# Changing an antibody Fv against a DUF503 protein

The target is a DUF503 domain-containing protein from Desulfonauticus, or possibly one domain of it. Its site is a largely helical surface rich in charged side chains.

Target sequence: MLIGVLKIKFKLHAVFSLKEKRKIAQSLKQKIKNKYNIAIAEVNHQDSLDFLEFGIVTISNKMNQIESILKKVQNYIEAMSSEEIIEIHTDFFGY

Starting Fv: VH: QVQLQESGPGLVKPSETLSLTCTVSGGSINNRHLTWTWIRQSPGKGLEWIGHIAYGDVTFYNPSLKSRLTISIDTSKTQFSLKLSSVTAADTAIYYCVREDVEDISDIWGQGTMVTVSS VL: DIQMTQSPSSLSASVGDRVTITCQASQDVVIFVNWYQQKPGKAPKLLIYDADDLETGVPSRFSGSGSGTDFTFTISSLQPEDIATYFCQHDDGDSSAFGGGTKVEIK

The two are predicted to dock like this:
Amino acid sequence: MLIGVLKIKFKLHAVFSLKEKRKIAQSLKQKIKNKYNIAIAEVNHQDSLDFLEFGIVTISNKMNQIESILKKVQNYIEAMSSEEIIEIHTDFFGY
Amino acid sequence: QVQLQESGPGLVKPSETLSLTCTVSGGSINNRHLTWTWIRQSPGKGLEWIGHIAYGDVTFYNPSLKSRLTISIDTSKTQFSLKLSSVTAADTAIYYCVREDVEDISDIWGQGTMVTVSS
Amino acid sequence: DIQMTQSPSSLSASVGDRVTITCQASQDVVIFVNWYQQKPGKAPKLLIYDADDLETGVPSRFSGSGSGTDFTFTISSLQPEDIATYFCQHDDGDSSAFGGGTKVEIK
């Protein structure tokens, strides 16, 4: 079993409350989950108005499928999000 | 346990300013995760969001009320307030104050206070 | 301004019936619709947030679904204590609007 991880960090520029940030985060999560078979959560910066960080995971028995899904997810986020992406990390594990 | 109580005059004359205070007991008012909201309810318009104030005095107002509306917070008194200028009979309603928690996704409502606008 | 059109305005059902209430948003609101219960003389009580998430302590017979513009609230088996008015609410963090309400009665 192979596990793929994608971590994406955003810089938020025009967010003035955590209520507003929550709606941005939930909107992004919902759009990604609707399009791809992945698990996603906010994994850092919960109290920050300046940053938003997601962790995304997927599983498969083939490395090329994991690489393809995570690349598609990354490309979709880059095309769809109005928030600035400042960090991207990808990792893969055998399990 | 956190409790909210609305206070202010029950009767306001047309063209005057409606002023309400929400007193918060059993908790802090100065918290990033909290949003302090005013909502009113009338037989003619049902439930209507008036506006809210978040940490750092960031305000959000219903566009239909924005020109007449001020929401503010007094951290030293553990209170937040509503001022609505130039009132008419259309402003007659039960007014609720609400604490919204975005961390635990919950809200706490006051009991509501009836405000009548009449000459 | 986003408007929430809630239907029906009232309904009457028997104990044990499945009850369905709908709300339509005037534009795409993603999942940001909440559902409230209000009993006479009381403040509204949050039951469901973000279309389908149950508030803590709310019985599992209550549920919500939908995304975009069309949202549904369901009571799977109506109980006598569920006599109330139910409201949908859109809340995007910047602004909010309520539906007109649905009064639920027992036959």
């Amino acid at each position: 079993m192979l596990i793929g991880v994608l971590k994406i960090k955003f810089k938020l520029h025009a967010v003035f409350s955590l209520k507003e940030k929550r709606k941005i985060a939930q909107s992004l999560k919902q759009k990604i989950k609707n399009k791809y078979n992945i698990a996603i959560a906010e994994v850092n910066h919960q109290d920050s108005l300046d940053f938003l960080e997601f962790g995304i995971v997927t599983i498969s028995n083939k490395m090329n499928q994991i690489e393809s899904i995570l690349k598609k997810v990354q490309n979709y986020i880059e095309a769809m999000s109005s928030e600035e992406i400042i960090e991207i990390h990808t990792d893969f594990f055998g399990y | 346990q956190v409790q909210l109580q609305e206070s202010g005059p029950g009767l306001v004359k047309p063209s005057e300013t409606l002023s309400l205070t929400c007193t918060v007991s059993g908790g802090s008012i100065n918290n990033r995760h909290l949003t302090w909201t005013w909502i009113r309810q009338s037989p003619g318009k049902g439930l209507e969001w008036i506006g809210h104030i978040a940490y750092g005095d960031v305000t959000f107002y219903n566009p239909s009320l924005k020109s007449r509306l001020t929401i503010s917070i007094d951290t030293s008194k553990t209170q937040f307030s509503l001022k609505l200028s130039s009132v008419t009979a259309a402003d007659t309603a039960i007014y609720y104050c609400v604490r919204e928690d975005v961390e635990d996704i919950s809200d706490i409502w006051g009991q509501g206070t009836m405000v009548t606008v009449s000459s | 301004d986003i408007q929430m059109t809630q239907s029906p305005s009232s309904l009457s059902a028997s104990v044990g019936d499945r009850v369905t209430i709908t709300c339509q948003a005037s534009q795409d609101v993603v999942i940001f619709v909440n559902w409230y219960q209000q009993k006479p003389g009381k403040a509204p009580k949050l039951l469901i947030y973000d279309a389908d998430d149950l508030e803590t302590g709310v019985p599992s017979r209550f549920s919500g679904s939908g995304s975009g513009t069309d949202f549904t609230f369901t009571i799977s088996s109506l109980q006598p204590e569920d006599i109330a008015t139910y409201f949908c609410q859109h809340d995007d963090g910047d602004s909010s609007a309520f539906g007109g309400g649905t009064k639920v009665e027992i036959k």

Binder residues are marked HC (heavy chain) or LC (light chain), and unmarked residues are the target's. Numbering is sequential along each chain. The site runs from loop residues Phe16 and Ser17 along the helical stretch from Leu18 to Lys31, and includes Asp47 in another loop.

Every structure and binding effect here comes from computation rather than experiment. Each variant is compared with the parent, the best design so far.

## HC Val102Asn + LC Val30Phe + LC Ile31Leu

How is binding expected to compare with the parent's?

Prediction: likely impaired. LC Phe30 reaches beyond Gln30 to Ser27 and Lys31, and LC Leu31 still meets Gln30. However, polar HC Asn102 gives up valine's hydrophobic contact with Leu18, and LC Phe32 loses Ser27. These losses may outweigh the gain.

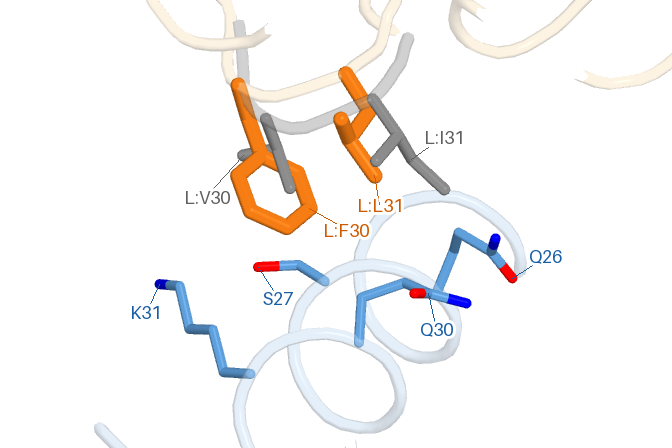
LC Val30Phe + LC Ile31Leu near Ser27, Gln30 and Lys31, with old side chains gray, new ones orange and target residues blue. Each close-up shows one of several predicted models, with close polar atoms joined by dashes; a bond that most other predictions lack is treated as absent in the text.

## HC Thr35Glu

Is this a gain-of-binding variant?

Prediction: no, binding is about neutral. Glutamate lies against Lys19, as threonine does, without forming a salt bridge. The parent stays.

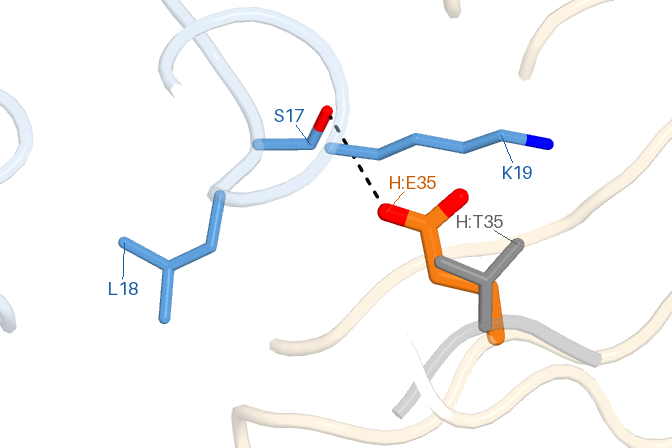
HC Thr35Glu near Leu18 and Lys19.

## HC Arg32Val + HC Phe60Tyr + LC Tyr49Arg

Does this variant bind worse than the parent?

Prediction: yes, it does. HC Val32 keeps Leu18 and adds Leu49, while HC Tyr60 hydrogen-bonds to Glu20. But LC Arg49, in the framework, brings positive charge near Arg22, HC Ile105 loses that arginine, and HC Glu103 approaches Asp47. Like-charge repulsion is a plausible cost.

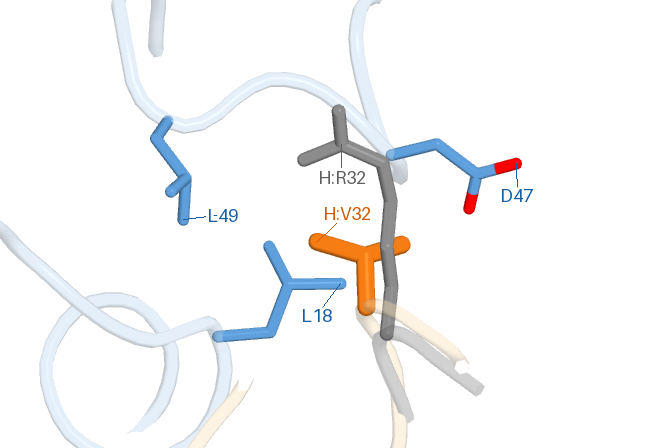
HC Arg32Val near Leu18, Asp47 and Leu49.

## LC Val30Phe

What happens to target engagement?

Prediction: probably stronger. Valine in this CDR-L1 position reaches only Gln30, whereas the broad ring also covers Ser27 and Lys31. The first variant's setback therefore probably involves its other changes. This becomes the parent.

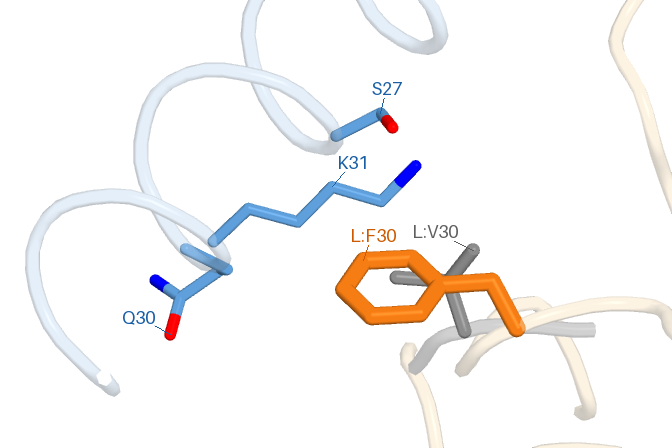
LC Val30Phe beside Ser27, Gln30 and Lys31.

## HC His52Tyr + LC Asp91Tyr + LC Asp92Gly

How is the binding outcome best described?

Prediction: greatly impaired, with no reliable placement on the target. In the parent, LC Asp91 forms a salt bridge with Lys19 and a backbone hydrogen bond with Lys23, while HC His52 and LC Asp92 only graze those lysines. Removing acids beside them could be costly, as could the added bulk.

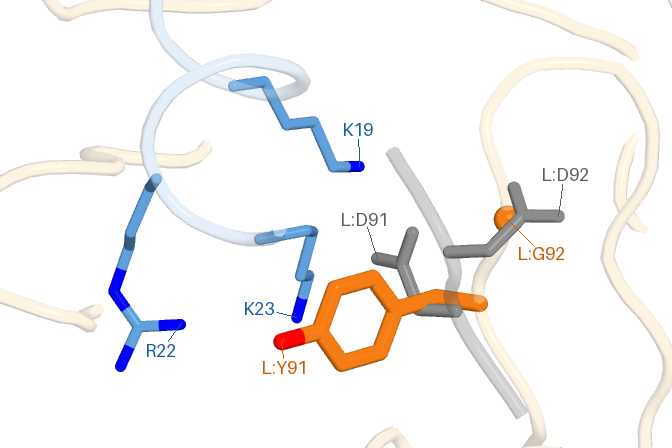
LC Asp91Tyr + LC Asp92Gly laid onto the parent's pose near Lys19, Arg22 and Lys23.

## HC Thr35Glu, with LC Phe30 present

What binding is expected relative to this parent?

Prediction: likely comparable. Again the glutamate rests against Lys19 without pairing with its charge, and it is not kept.

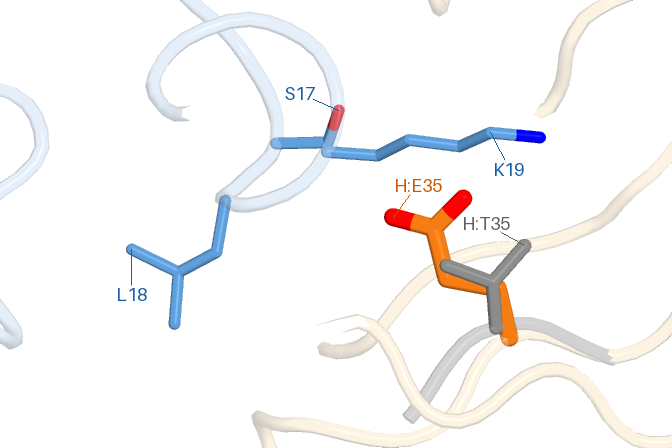
HC Thr35Glu beside Leu18 and Lys19.

## HC Arg32Lys + HC Thr35Asp + LC Phe30Leu

Do these changes gain binding?

Prediction: no, they lose binding. HC Lys32 only brushes Leu18 and Asp47, which arginine contacts well. LC Leu30 keeps Ser27 but drops Gln30 and Lys31, and HC Asp35 still touches Lys19. Reduced coverage at both ends of the site is the likely cause.

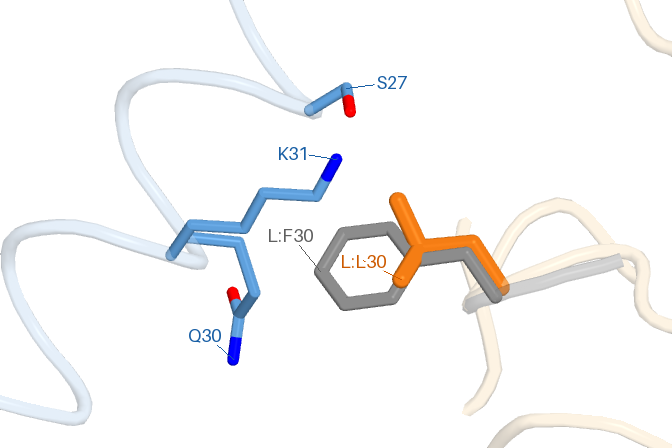
LC Phe30Leu near Ser27, Gln30 and Lys31.

## HC Arg32Gln + LC Gly93Tyr + LC Asp94Thr

Is the result a worse binder?

Prediction: no, it binds about the same. LC Tyr93 settles against Lys19, Glu20 and Lys23, which glycine hardly reaches, and LC Thr94 removes a negative charge near Glu20. Meanwhile HC Gln32 loses Asp47, HC Phe60 loses Ser17 and Glu20, and LC Asp50 loses its salt bridge with Lys23. Gains and losses seem to cancel, and the parent stays.

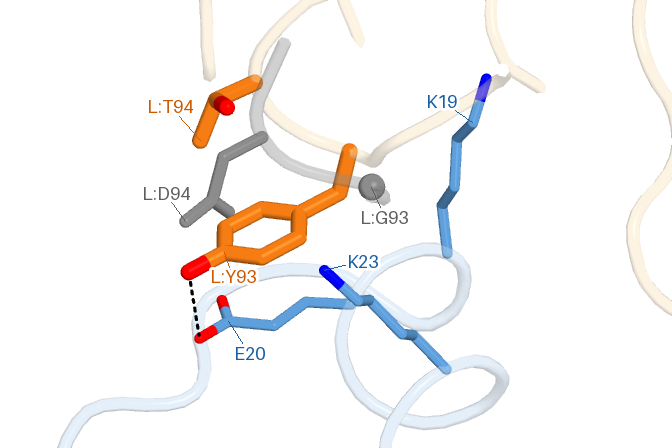
LC Gly93Tyr + LC Asp94Thr near Lys19, Glu20 and Lys23.

## HC Phe60Thr + HC Ile105Val + LC Tyr49Arg

What follows for target engagement?

Prediction: probably much weaker. Both HC side chains shrink out of contact, position 60 leaving Ser17 and Glu20 and position 105 leaving Arg22. LC Arg49 again sets like charge against Arg22. Lost packing and repulsion may add up.

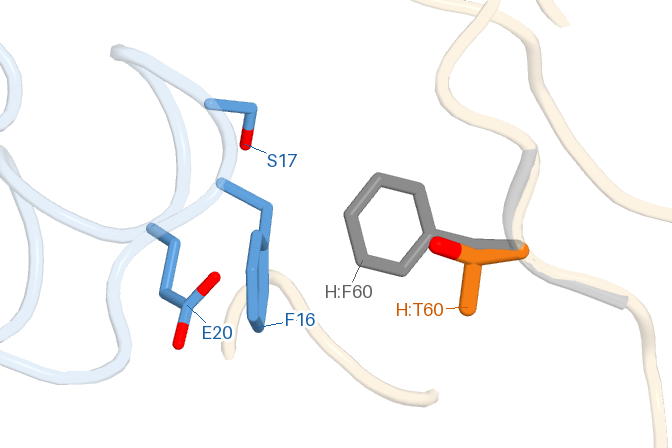
HC Phe60Thr near Phe16, Ser17 and Glu20.

## HC Thr35Glu + HC Phe60Tyr + HC Asp107Gln + LC Gly93Ala

How does binding fare?

Prediction: improved. HC Tyr60 keeps the ring's contacts and adds hydrogen bonds to Ser17 and Glu20. LC Ala93 meets Lys19 and Glu20, and LC Asp94 no longer sits near Glu20, although LC Asp50 loses its salt bridge with Lys23. HC Glu35 stays against Lys19, and HC position 107 remains out of contact. The new hydroxyl and methyl groups are plausible contributors, but neither is tested alone. All four changes enter the parent.

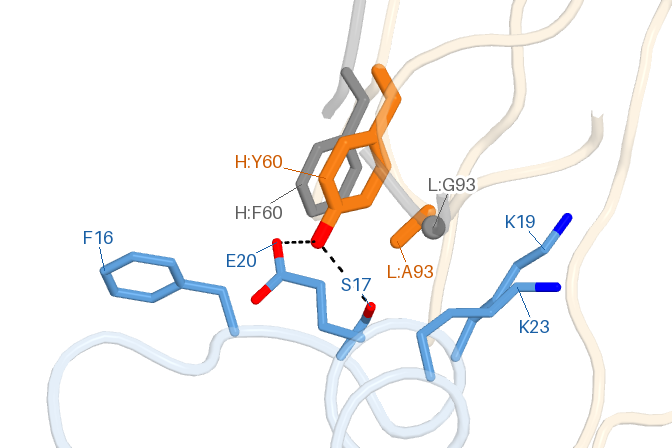
HC Phe60Tyr + LC Gly93Ala near Ser17, Lys19, Glu20 and Lys23.

## HC Glu100Ser + HC Val102Ala + LC Phe32Tyr

Where is binding expected to stand against the parent?

Prediction: likely far poorer, and the complex cannot be modelled with confidence. Serine cannot replace the salt bridge from HC Glu100 to Lys19. Alanine offers less surface than HC Val102 to Leu18, Lys19 and Arg22. Tyrosine adds a hydroxyl where LC Phe32 fits against Lys23, Gln26 and Ser27. Any of these could contribute.

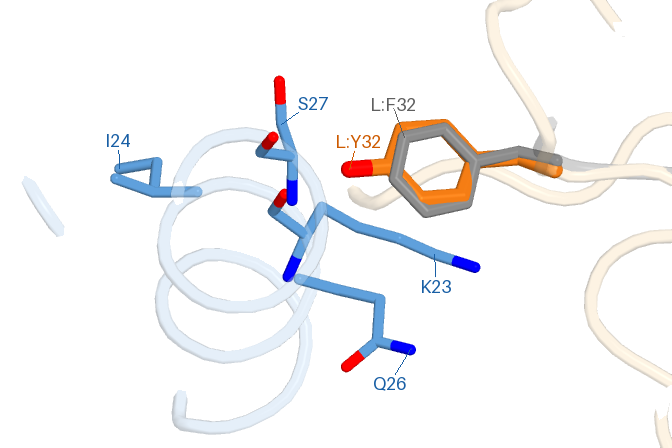
LC Phe32Tyr laid onto the parent's pose near Lys23, Gln26 and Ser27.

## HC Tyr60Asn + HC Ile105Leu + LC Asp50Arg + LC Asp91Ser

Does this count as a gain of binding?

Prediction: no, it is a loss, and the pose shifts. HC Asn60 and LC Ser91 make no lasting contact. HC Leu105 moves from Arg22 to Asn34, and LC Arg50 hydrogen-bonds to Asn34 and the Lys33 backbone. Losing the acids that pair with Lys19, Arg22 and Lys23 may unseat the binder.

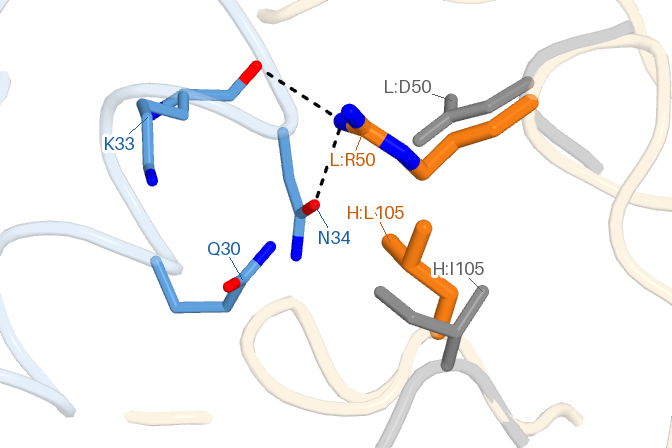
LC Asp50Arg + HC Ile105Leu near Gln30, Lys33 and Asn34, with the parent laid onto the new pose.

## HC Asp104Glu + LC Glu55Ala + LC Asp94Lys

Is this binder worse than its parent?

Prediction: no, it binds better. LC Lys94 forms a salt bridge with Glu20, where aspartate has no stable contact and carries the same charge. LC Ala93 gains Lys23, while HC Tyr60 loses Ser17. The other changed positions stay out of contact, making the new charge pair the likeliest explanation, though it is not isolated. All three changes carry forward.

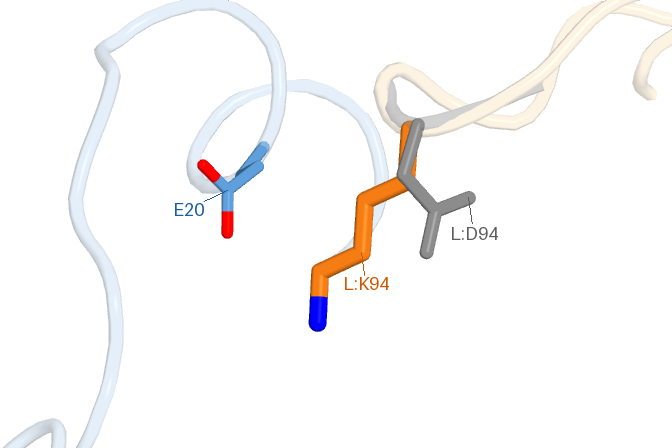
LC Asp94Lys beside Glu20.

## HC Glu103Asp + LC Tyr49Leu + LC Asp50Gln + LC Lys94Ala

What is the consequence for engagement?

Prediction: probably far weaker. LC Gln50 still hydrogen-bonds to Gln26 but cannot form a salt bridge with Arg22, and LC Ala94 loses Glu20. HC Asp103 pairs with Arg22, yet also sits near acidic Asp47. LC Leu49 makes no contact, HC Val58 leaves Phe16, and HC Ile105 leaves Arg22. The new pairing apparently cannot offset these losses.

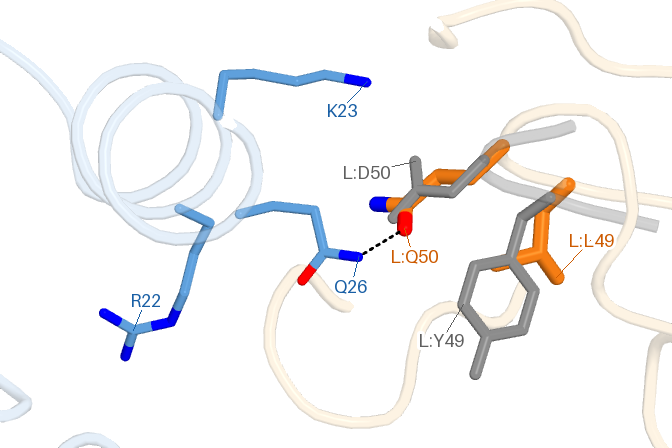
LC Asp50Gln + LC Tyr49Leu near Arg22, Lys23 and Gln26.

## LC Asp91Gln

How is binding affected?

Prediction: impaired. Neutral glutamine keeps the backbone hydrogen bond with Lys23 but loses the salt bridge to Lys19. HC Glu35 picks up that lysine, apparently without compensating, and nearby packing with Glu20 and Lys23 thins. This single change shows that aspartate matters here, probably in part through its charge.

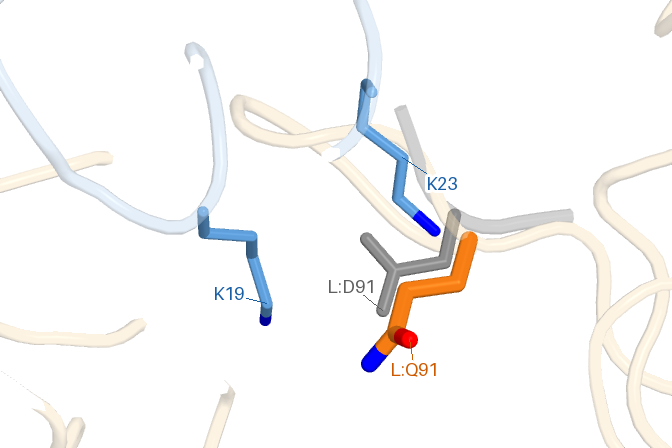
LC Asp91Gln near Lys19 and Lys23.

## LC Ile31Phe + LC Phe32Leu + LC Asp91Glu

How should binding compare with the parent's?

Prediction: likely much impaired. LC Glu91 forms salt bridges with Lys19 and Lys23 but lacks the backbone hydrogen bond. LC Phe31 still meets Gln30, while LC Leu32 keeps Lys23 and loses Gln26 and Ser27. Extra charge pairing does not seem to make up for a poorer fit.

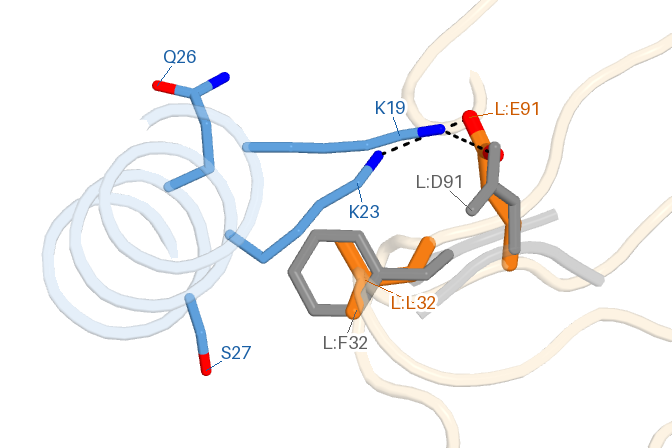
LC Asp91Glu + LC Phe32Leu near Lys19, Lys23, Gln26 and Ser27.

## The resulting design

The best design combines HC Thr35Glu + Phe60Tyr + Asp104Glu + Asp107Gln with LC Val30Phe + Glu55Ala + Gly93Ala + Asp94Lys. It is predicted to bind far better than the starting Fv, through a confidently modelled interface.

Final sequence: VH: QVQLQESGPGLVKPSETLSLTCTVSGGSINNRHLEWTWIRQSPGKGLEWIGHIAYGDVTYYNPSLKSRLTISIDTSKTQFSLKLSSVTAADTAIYYCVREDVEEISQIWGQGTMVTVSS VL: DIQMTQSPSSLSASVGDRVTITCQASQDVFIFVNWYQQKPGKAPKLLIYDADDLATGVPSRFSGSGSGTDFTFTISSLQPEDIATYFCQHDDAKSSAFGGGTKVEIK

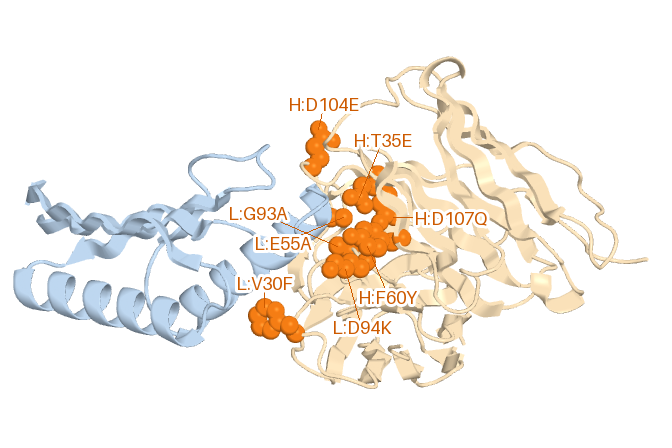
The whole final complex, with the target pale blue, the binder pale orange and side chains that differ from the start as orange spheres.

## What this target wants

The predictions favor matched charges: HC Glu100 and LC Asp91 at Lys19, LC Asp50 at Arg22, and LC Lys94 at Glu20. They also favor aromatic rings, with LC Phe30 and LC Phe32 along the helix and HC Tyr60 hydrogen-bonding to Glu20. Hydrophobic HC Val58 meets Phe16, HC Val102 and HC Ile105 cover Leu18 and Arg22, and small LC Ala93 fits beside Lys19, Glu20 and Lys23. HC Arg32 and HC His33 engage Asp47, while HC position 35 accepts threonine or glutamate.

The predictions disfavor arginine near Arg22, removing the paired acids, and shrinking the rings or the hydrophobic CDR-H3 side chains. Single changes support LC Phe30 and LC Asp91 most directly, and the other preferences are largely inferred from combinations.